Side-chain swaps in a minibinder against a thioredoxin family protein

The target was a thioredoxin family protein from Alicyclobacillus herbarius.

Target sequence: MIRDVDEATLNFLLGSAGEGVVLFLHTPLCGTCQLERKMVNIACEALPNKPTVYGCNLNLIPHLAQAWQVTSVPCLLFWSHGKPEDRVYAFHSVMWVVENLHRWLLGSELTFSTTEK

Starting binder: MSPERPLEEMEEFFEQFNDEDDIKLLKEFAEFKIEYPKRFFKKVKESGPSEEKLEYYAEYAENFAKVAAKILEKLREVES

Folding the sequences together gives this model.
């Protein structure tokens, strides 16, 4: 499930999470953000390690939104190595969200298998 | 590797699905629940059984059945 955080918690996460954090960027008046939030919640539940995505209200972090060049909401943003490494704005399907989360967070470790032989 | 999450821990997750617009999302979730176990169990079958694998399979299958029944229940509740 997406965990909504305030700016203080966000800054702590970004300062301590050197290996990667996924953010769901939204605003209260974004009509499509509710649907896309549900899509992200399903994608997190479908993945075996059940990753956490952090929800961030852009109205509360306008300087970060500008610095990160976020152009619209909803936005799914991958933060790694002290910067935005990737972002997507289109939420075509749950599978598409799963594929992005997998690529960002779960690389070679997403085998779910014990030993393949 | 984490086993499939128990249904008892998913109440908040299922509460988000309440109207006709959510039917498509529930069906996509159901498709993942069907497809994902197939890939996992194919790997278990290919590498042969062990006590660890059988225990993981038993836990996963039990939780999958409960979650799948809940998805069906939600689909029926949302469809008039």
């Amino acid at each position: 499930m997406i965990r909504d955080v305030d700016e203080a918690t966000l800054n702590f996460l970004l300062g301590s999470a050197g290996e990667g954090v996924v953010l769901f960027l939204h605003t209260p008046l974004c009509g499509t953000c509710q649907l896309e939030r549900k899509m992200v919640n399903i994608a997190c539940e479908a993945l075996p390690n059940k990753p956490t995505v952090y929800g961030c209200n852009l109205n509360l972090i306008p300087h970060l939104a500008q610095a990160w060049q976020v152009t619209s909401v909803p936005c799914l943003l991958f933060w790694s190595h002290g910067k935005p490494e990737d972002r997507v704005y289109a939420f075509h399907s749950v599978m598409w969200v799963v594929e992005n989360l997998h690529r960002w967070l779960l690389g070679s470790e997403l085998t779910f298998s014990t030993t393949e032989k | 590797m984490s086993p499939e999450r128990p249904l008892e821990e998913m109440e908040e997750f299922f509460e988000q699905f309440n109207d006709e617009d959510d039917i498509k999302l529930l069906k996509e979730f159901a498709e993942f629940k069907i497809e994902y176990p197939k890939r996992f169990f194919k790997k278990v079958k290919e590498s042969g059984p062990s006590e660890e694998k059988l225990e993981y399979y038993a836990e996963y299958a039990e939780n999958f059945a409960k979650v799948a029944a809940k998805i069906l229940e939600k689909l029926r509740e949302v469809e008039s």

All structures and outcomes here were computed predictions, and none was backed by experiment.

Variant 1. The swap Q16K replaced a glutamine in the binder's first helix that hydrogen-bonded to target Asn41, packed against it, and used its backbone to bond with target Lys38. This was predicted to be deleterious, so the starting design remained the incumbent, the best design so far. Lysine kept only the backbone bond. Losing the amide's contacts, or adding a positive charge near target Lys38, may have been the cost.

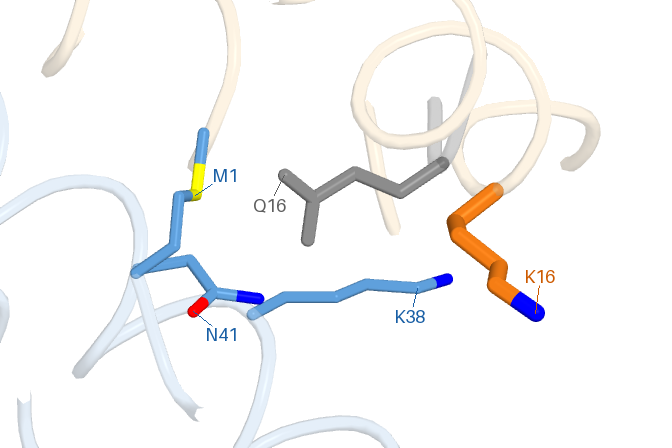
Q16K with target Met1, Lys38 and Asn41, showing the old side chain in gray, the new one in orange and target residues in blue. Dashes in these pictures mark polar contacts in a single prediction; a bond that most other predictions lack is treated as absent in the text.

Variant 2. Y60M and R76E changed two residues of the binder's third helix, neither in steady contact with the target. The pair was predicted to be beneficial and was carried forward. Neither new side chain engaged the target, although binder Phe17 now rested against target Lys38. The contacts did not explain the gain or show which swap mattered.

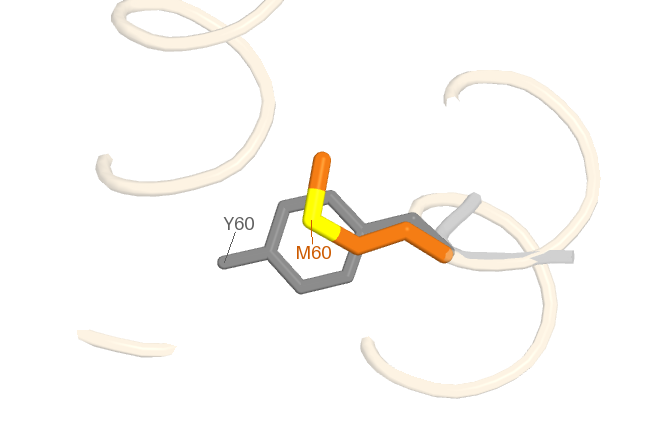
Y60M, with the old binder laid onto the new pose and no target residue near enough to draw.

Variant 3. F13D removed a first-helix ring that lay against target Met1, Asn41, Ile42 and Glu45, while K43V changed a second-helix lysine with no lasting contact. Together they were predicted to be severely damaging. The binder could no longer be placed reliably on the target. A short acid would plausibly cover target Ile42 poorly and repel Glu45, though K43V may have contributed.

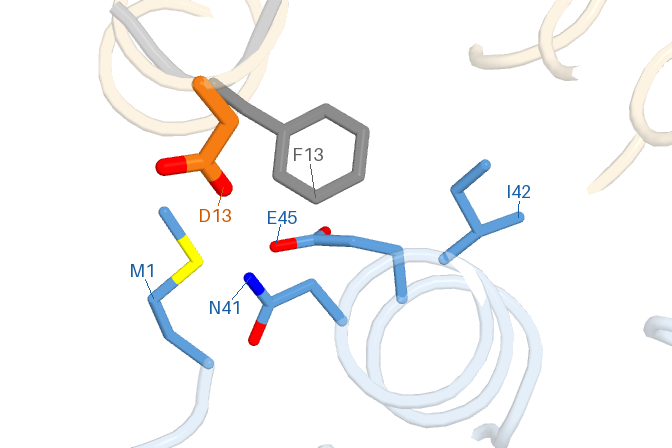
F13D with target Met1, Asn41, Ile42 and Glu45.

Variant 4. M1N replaced the binder's first residue, which packed against target Pro48, and Y36I replaced a second-helix tyrosine that grazed the same proline. The variant was predicted to be deleterious. Binder Asn1 found no steady partner, Ile36 only brushed target Ala46, and binder Arg5 stopped packing against target Lys50. Thinner cover around the proline was a possible cause, with either swap to blame.

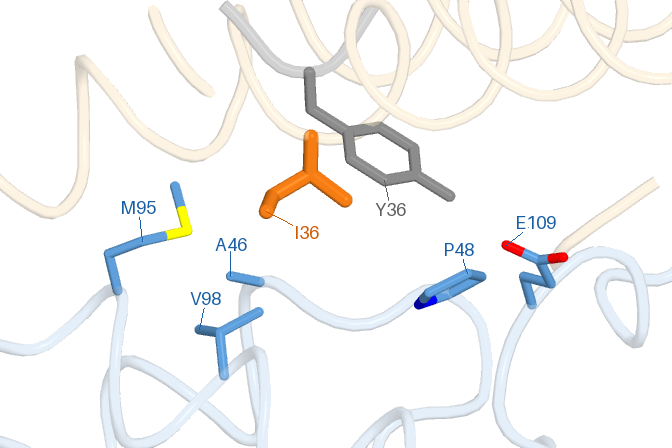
Y36I with target Ala46, Pro48, Met95, Val98 and Glu109.

Variant 5. In the second helix, F29Y added a hydroxyl to a ring lying on target Ile42, Glu45 and Ala46, and R39V replaced an arginine without a steady contact. Predicted to be advantageous, both swaps entered the incumbent. The tyrosine still packed against target Ile42 and Ala46, while the valine had no stable partner. Binder Phe64 reached target Pro48 as binder Leu25 left target Lys38. The helices may have settled more favorably, but neither swap could be credited alone.

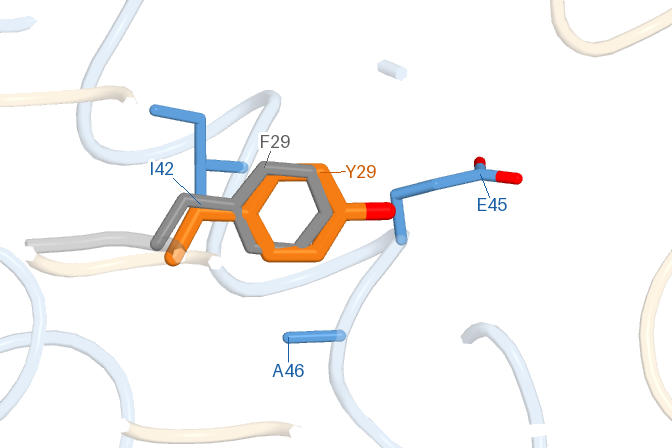
F29Y with target Ile42, Glu45 and Ala46.

Variant 6. M10R changed a first-helix methionine that leaned on target Glu45. K33L changed a second-helix lysine that packed against target Ala46 and hydrogen-bonded to its backbone, close to the like charge of target Lys50. The combination was predicted to be neutral and was not kept. The binder shifted, its Arg10 forming a salt bridge with target Glu45 and its Tyr29 bonding to the backbone of target Met39. However, Leu33 only skimmed target Ala46, which binder Tyr29 and Phe32 both left. Gains and losses may have cancelled.

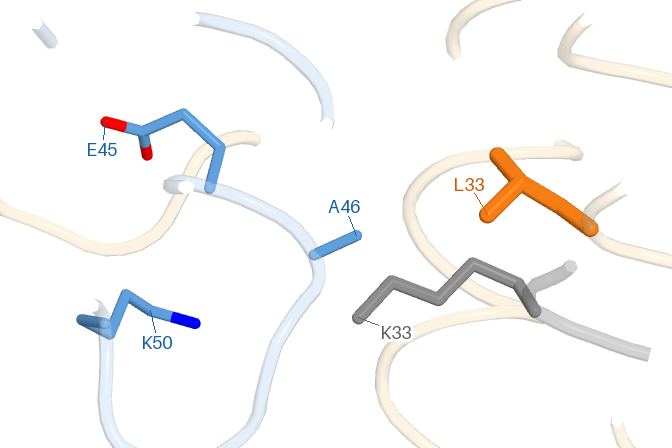
K33L with target Glu45, Ala46 and Lys50.

Variant 7. F13L exchanged the ring touching target Met1, Asn41, Ile42 and Glu45 for leucine, and K53M altered a third-helix residue with no steady contact. These swaps were predicted to be strongly deleterious, and no dependable binding arrangement emerged. Leucine is nonpolar but lacks a broad, flat face, so hydrophobicity alone might not suffice at binder position 13. The effect of K53M was not separated.

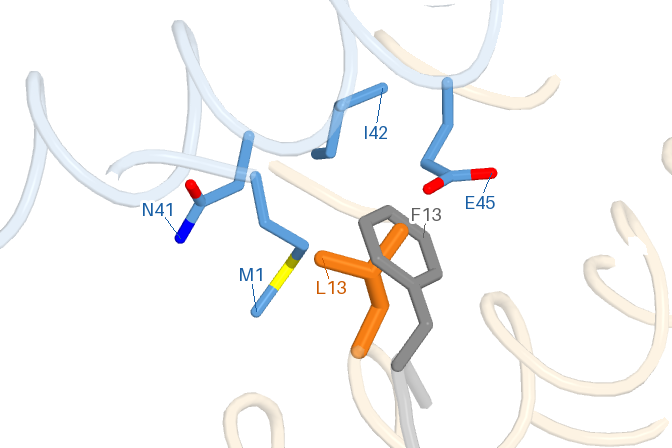
F13L with target Met1, Asn41, Ile42 and Glu45.

Variant 8. Q16E put an acid in place of the glutamine bonded to target Lys38 and Asn41, and Y56I removed a third-helix tyrosine that lightly touched target Pro48. The result was predicted to be highly damaging. Binder Glu16 retained only the backbone bond to target Lys38, and Ile56 made no lasting contact. Both charged replacements at position 16 had now lost target Asn41, suggesting that a neutral amide fitted better, although the missing tyrosine could also have mattered.

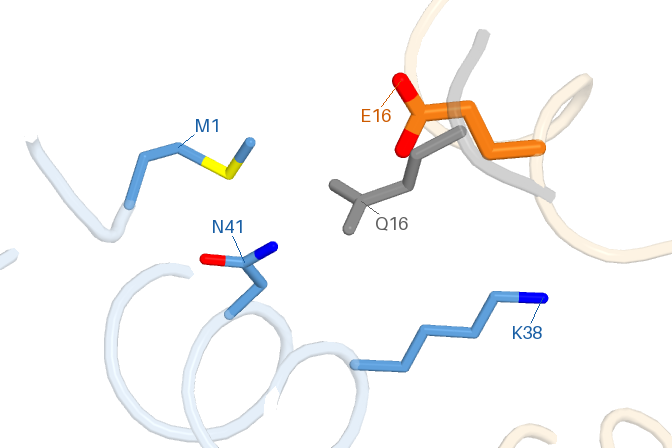
Q16E with target Met1, Lys38 and Asn41.

Variant 9. R5D reversed the charge of a loop arginine that packed against target Glu45 and formed a salt bridge with it. Y57R changed a third-helix residue lacking steady contact. This pairing was predicted to be damaging. Binder Asp5 had no stable partner, and binder Tyr29 and Lys33 left target Ala46 for polar contacts with Glu45. Losing the arginine probably freed that acid to draw other side chains away, though Y57R could not be excluded.

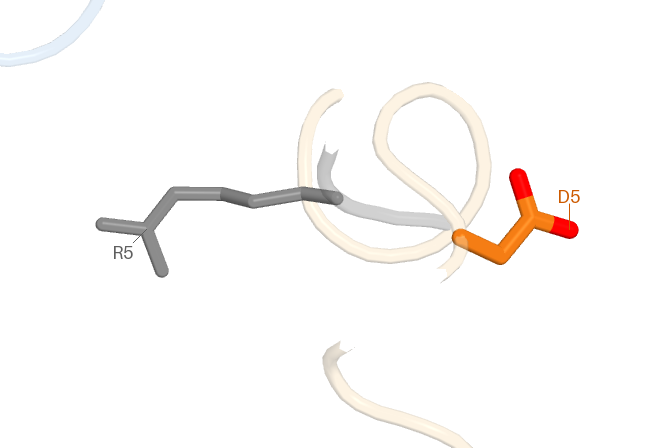
R5D, with the old binder superimposed on the new pose and no target residue close enough to show.

Variant 10. M10Q, made alone, substituted a polar amide for the methionine resting on target Glu45. It was predicted to be tolerated, and the incumbent stayed. The glutamine made no persistent contact, while binder Leu25 returned to target Lys38. The methionine's contact with a charged side chain apparently contributed little.

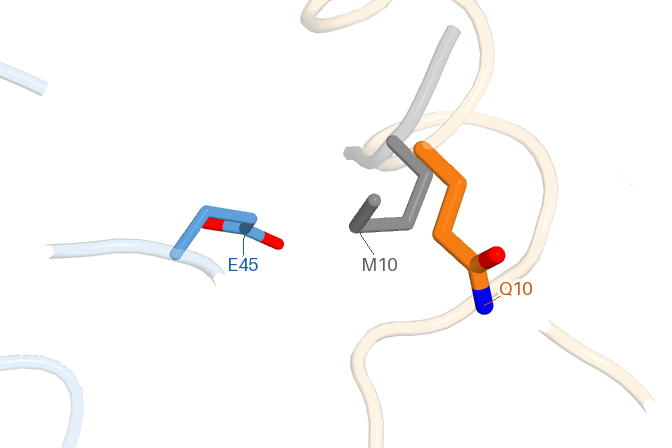
M10Q with target Glu45.

Variant 11. D19L replaced a loop aspartate with no steady contact, and E28D shortened a second-helix glutamate that packed against target Val94 and bonded to its backbone. The two were predicted to be severely deleterious. Binder Asp28 kept those contacts and added target Ser93, but the binder moved, losing the bond from Gln16 to target Lys38, and both Tyr29's packing and Lys33's bond at target Ala46. The shorter acid may have pulled the helix out of position, or leucine may have disturbed the loop.

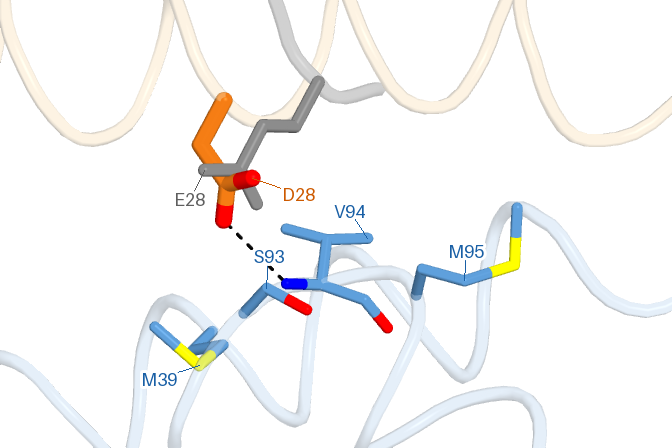
E28D with target Met39, Ser93, Val94 and Met95.

Variant 12. F40I changed a second-helix ring that had touched target Phe112 in the starting design but had no steady contact in the incumbent. This swap was predicted to be neutral and was left behind. Isoleucine likewise found no partner, while binder Leu25 gained target Val94. The interface seemed not to depend on a ring here.

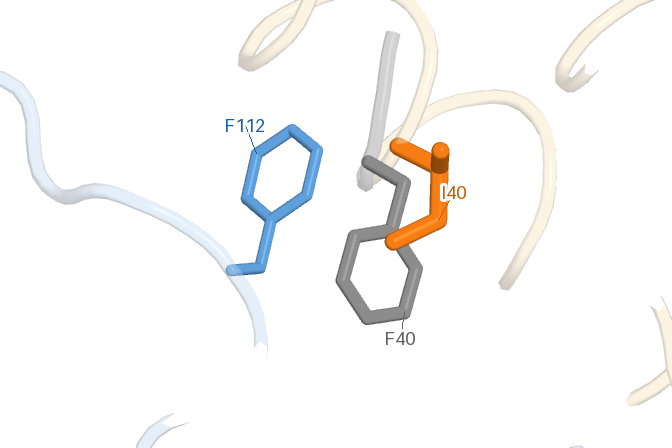
F40I with target Phe112.

Variant 13. F32I removed a ring packed against target Ala46, Met95 and Val98, while Y36W, one helical turn along, enlarged the ring on target Pro48. The variant was predicted to be deleterious. Binder Ile32 touched target Val94 and Met95 instead, and Trp36 packed against target Leu47 and Pro48 and bonded to the Ala46 backbone. Binder Lys33 lost that alanine, and binder Phe64 lost the proline. Isoleucine may have underfilled the nonpolar patch, or tryptophan may have displaced useful neighbors.

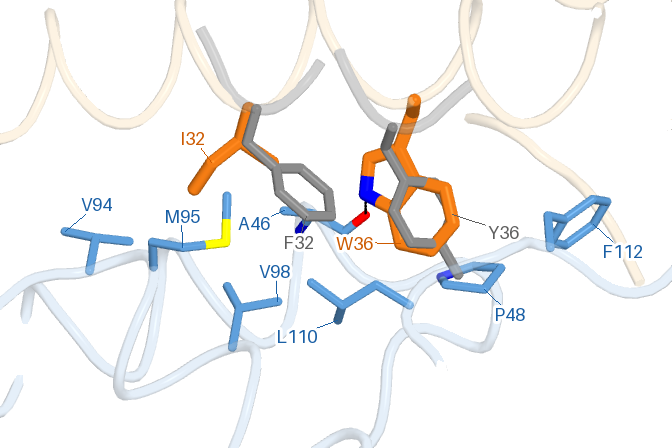
Y36W and F32I with target Ala46, Pro48, Val94, Met95, Val98, Leu110 and Phe112.

Variant 14. S2D changed a loop serine that just brushed target Pro48, and F13Y added a hydroxyl to the ring on target Met1, Asn41, Ile42 and Glu45. Jointly they were predicted to be strongly damaging. No trustworthy placement of the binder was found, leaving no contacts from which to judge either swap.

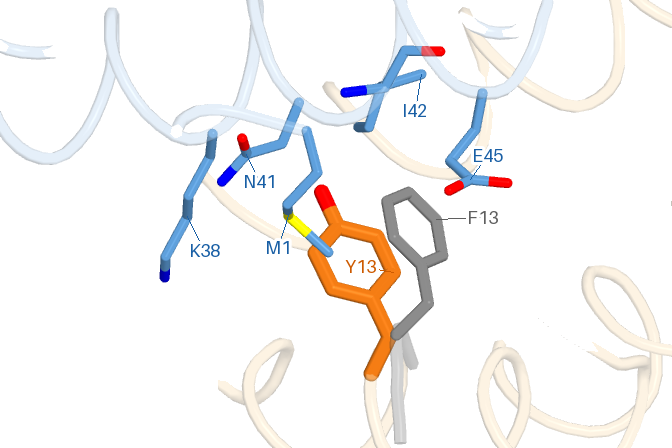
F13Y with target Met1, Lys38, Asn41, Ile42 and Glu45.

Variant 15. The lone swap Y36R replaced the tyrosine lying against target Pro48. It was predicted to be highly deleterious, and the complex could not be modelled with confidence. Aromatic rings often sit well on proline, and a flexible, charged side chain was probably a poor substitute on this largely nonpolar surface.

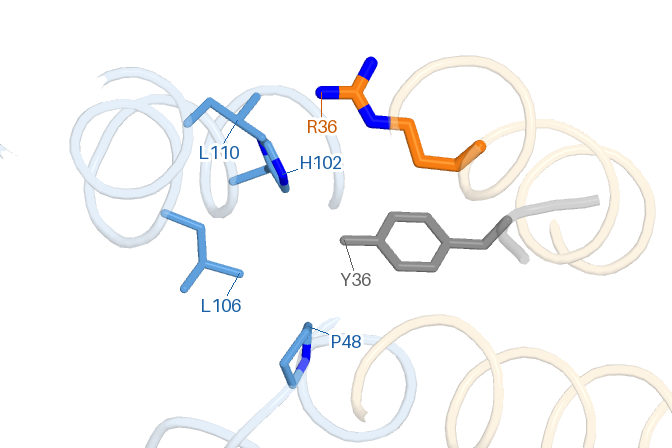
Y36R with target Pro48, His102, Leu106 and Leu110.

Variant 16. F13Y was next made alone, again altering the ring that met target Met1, Asn41, Ile42 and Glu45. It was predicted to be beneficial and joined the incumbent. The tyrosine packed only against target Glu45, binder Gln16 lost its bond to target Asn41, and binder Phe17 left target Lys38. Meanwhile, binder Ser2 formed a backbone-to-backbone hydrogen bond with target Pro48, bonded to the backbone of Asn49 and packed against that residue. This anchoring may have outweighed the losses. Since variant 14 had the same parent, its predicted damage pointed to S2D, at least alongside Tyr13.

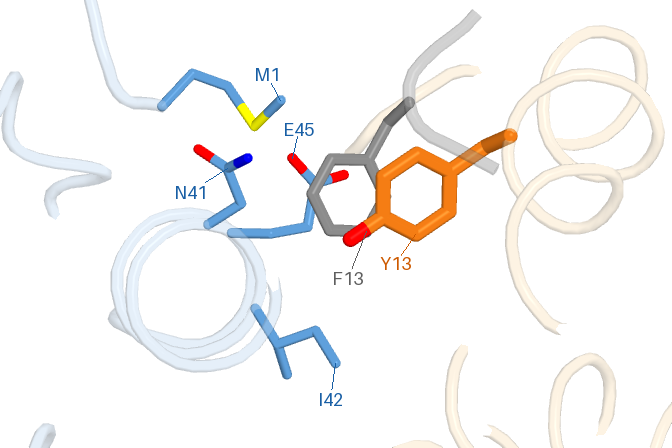
F13Y with target Met1, Asn41, Ile42 and Glu45.

Variant 17. M10R, this time unaccompanied, replaced a methionine that no longer had a steady target contact. The swap was predicted to be severely damaging, with no reliable docking of the binder. Arginine had been tolerated in variant 6, alongside Leu33 and Phe13, so its effect apparently depended on the surrounding sequence. The contacts did not reveal why.

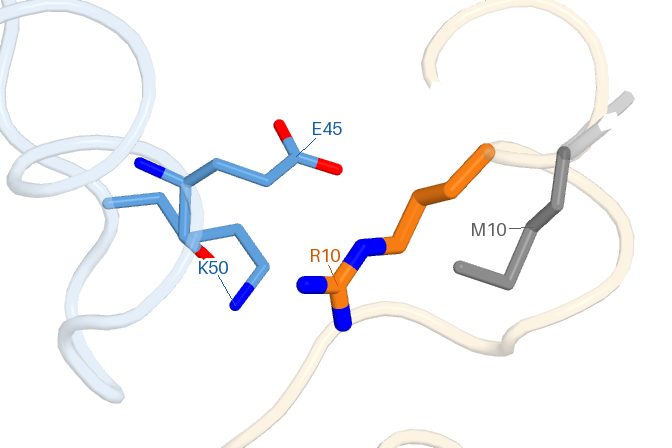
M10R with target Glu45 and Lys50, the variant laid onto the earlier design's pose.

The best design overall was variant 16, which carried Y60M, R76E, F29Y, R39V and F13Y. Its interface was modelled with confidence and predicted to be far better than that of the starting binder.

Final binder: MSPERPLEEMEEYFEQFNDEDDIKLLKEYAEFKIEYPKVFFKKVKESGPSEEKLEYYAEMAENFAKVAAKILEKLEEVES

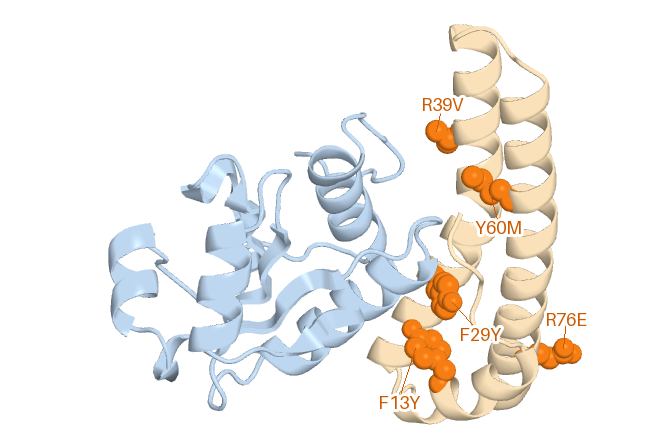
The whole final complex, with the target in pale blue, the binder in pale orange and side chains that differ from the start as orange spheres.

The predictions favored a binder whose second helix laid large nonpolar and aromatic side chains across the target's hydrophobic surface. In the final model, binder Leu25 covered target Lys38, Met39, Ile42 and Val94, and Tyr29 covered target Ile42, Glu45 and Ala46. Binder Phe32 reached target Ala46, Leu47, Met95, Val98 and Phe112. Binder Tyr36 packed against target Pro48, Leu110 and Phe112 and hydrogen-bonded to target His102, with binder Val39 and Phe64 extending the patch.

Around that core, the favored design supplied complementary charges, pairing binder Glu4, Arg5 and Asp22 with target Lys50, Glu45 and Lys38, respectively. Binder Ser2, Glu28, Lys33 and Lys43 hydrogen-bonded to the target's backbone. In the first helix, the predictions preferred an aromatic ring at position 13, tyrosine over phenylalanine, and neutral glutamine at position 16.

The clearest things to avoid, each predicted to be damaging as a single swap, were lysine at binder position 16, arginine at 36 and, in the final sequence, arginine at 10. Paired swaps also argued against aspartate at 2 and, less directly, against an acid at 5, a shorter acid at 28, and losing the ring at 13 or 32. Glutamine at 10 and isoleucine at 40 were predicted to be tolerated where tried. A new salt bridge or hydrogen bond did not guarantee a predicted gain, and variants that loosened the second helix's hold on target Ala46 were never favored.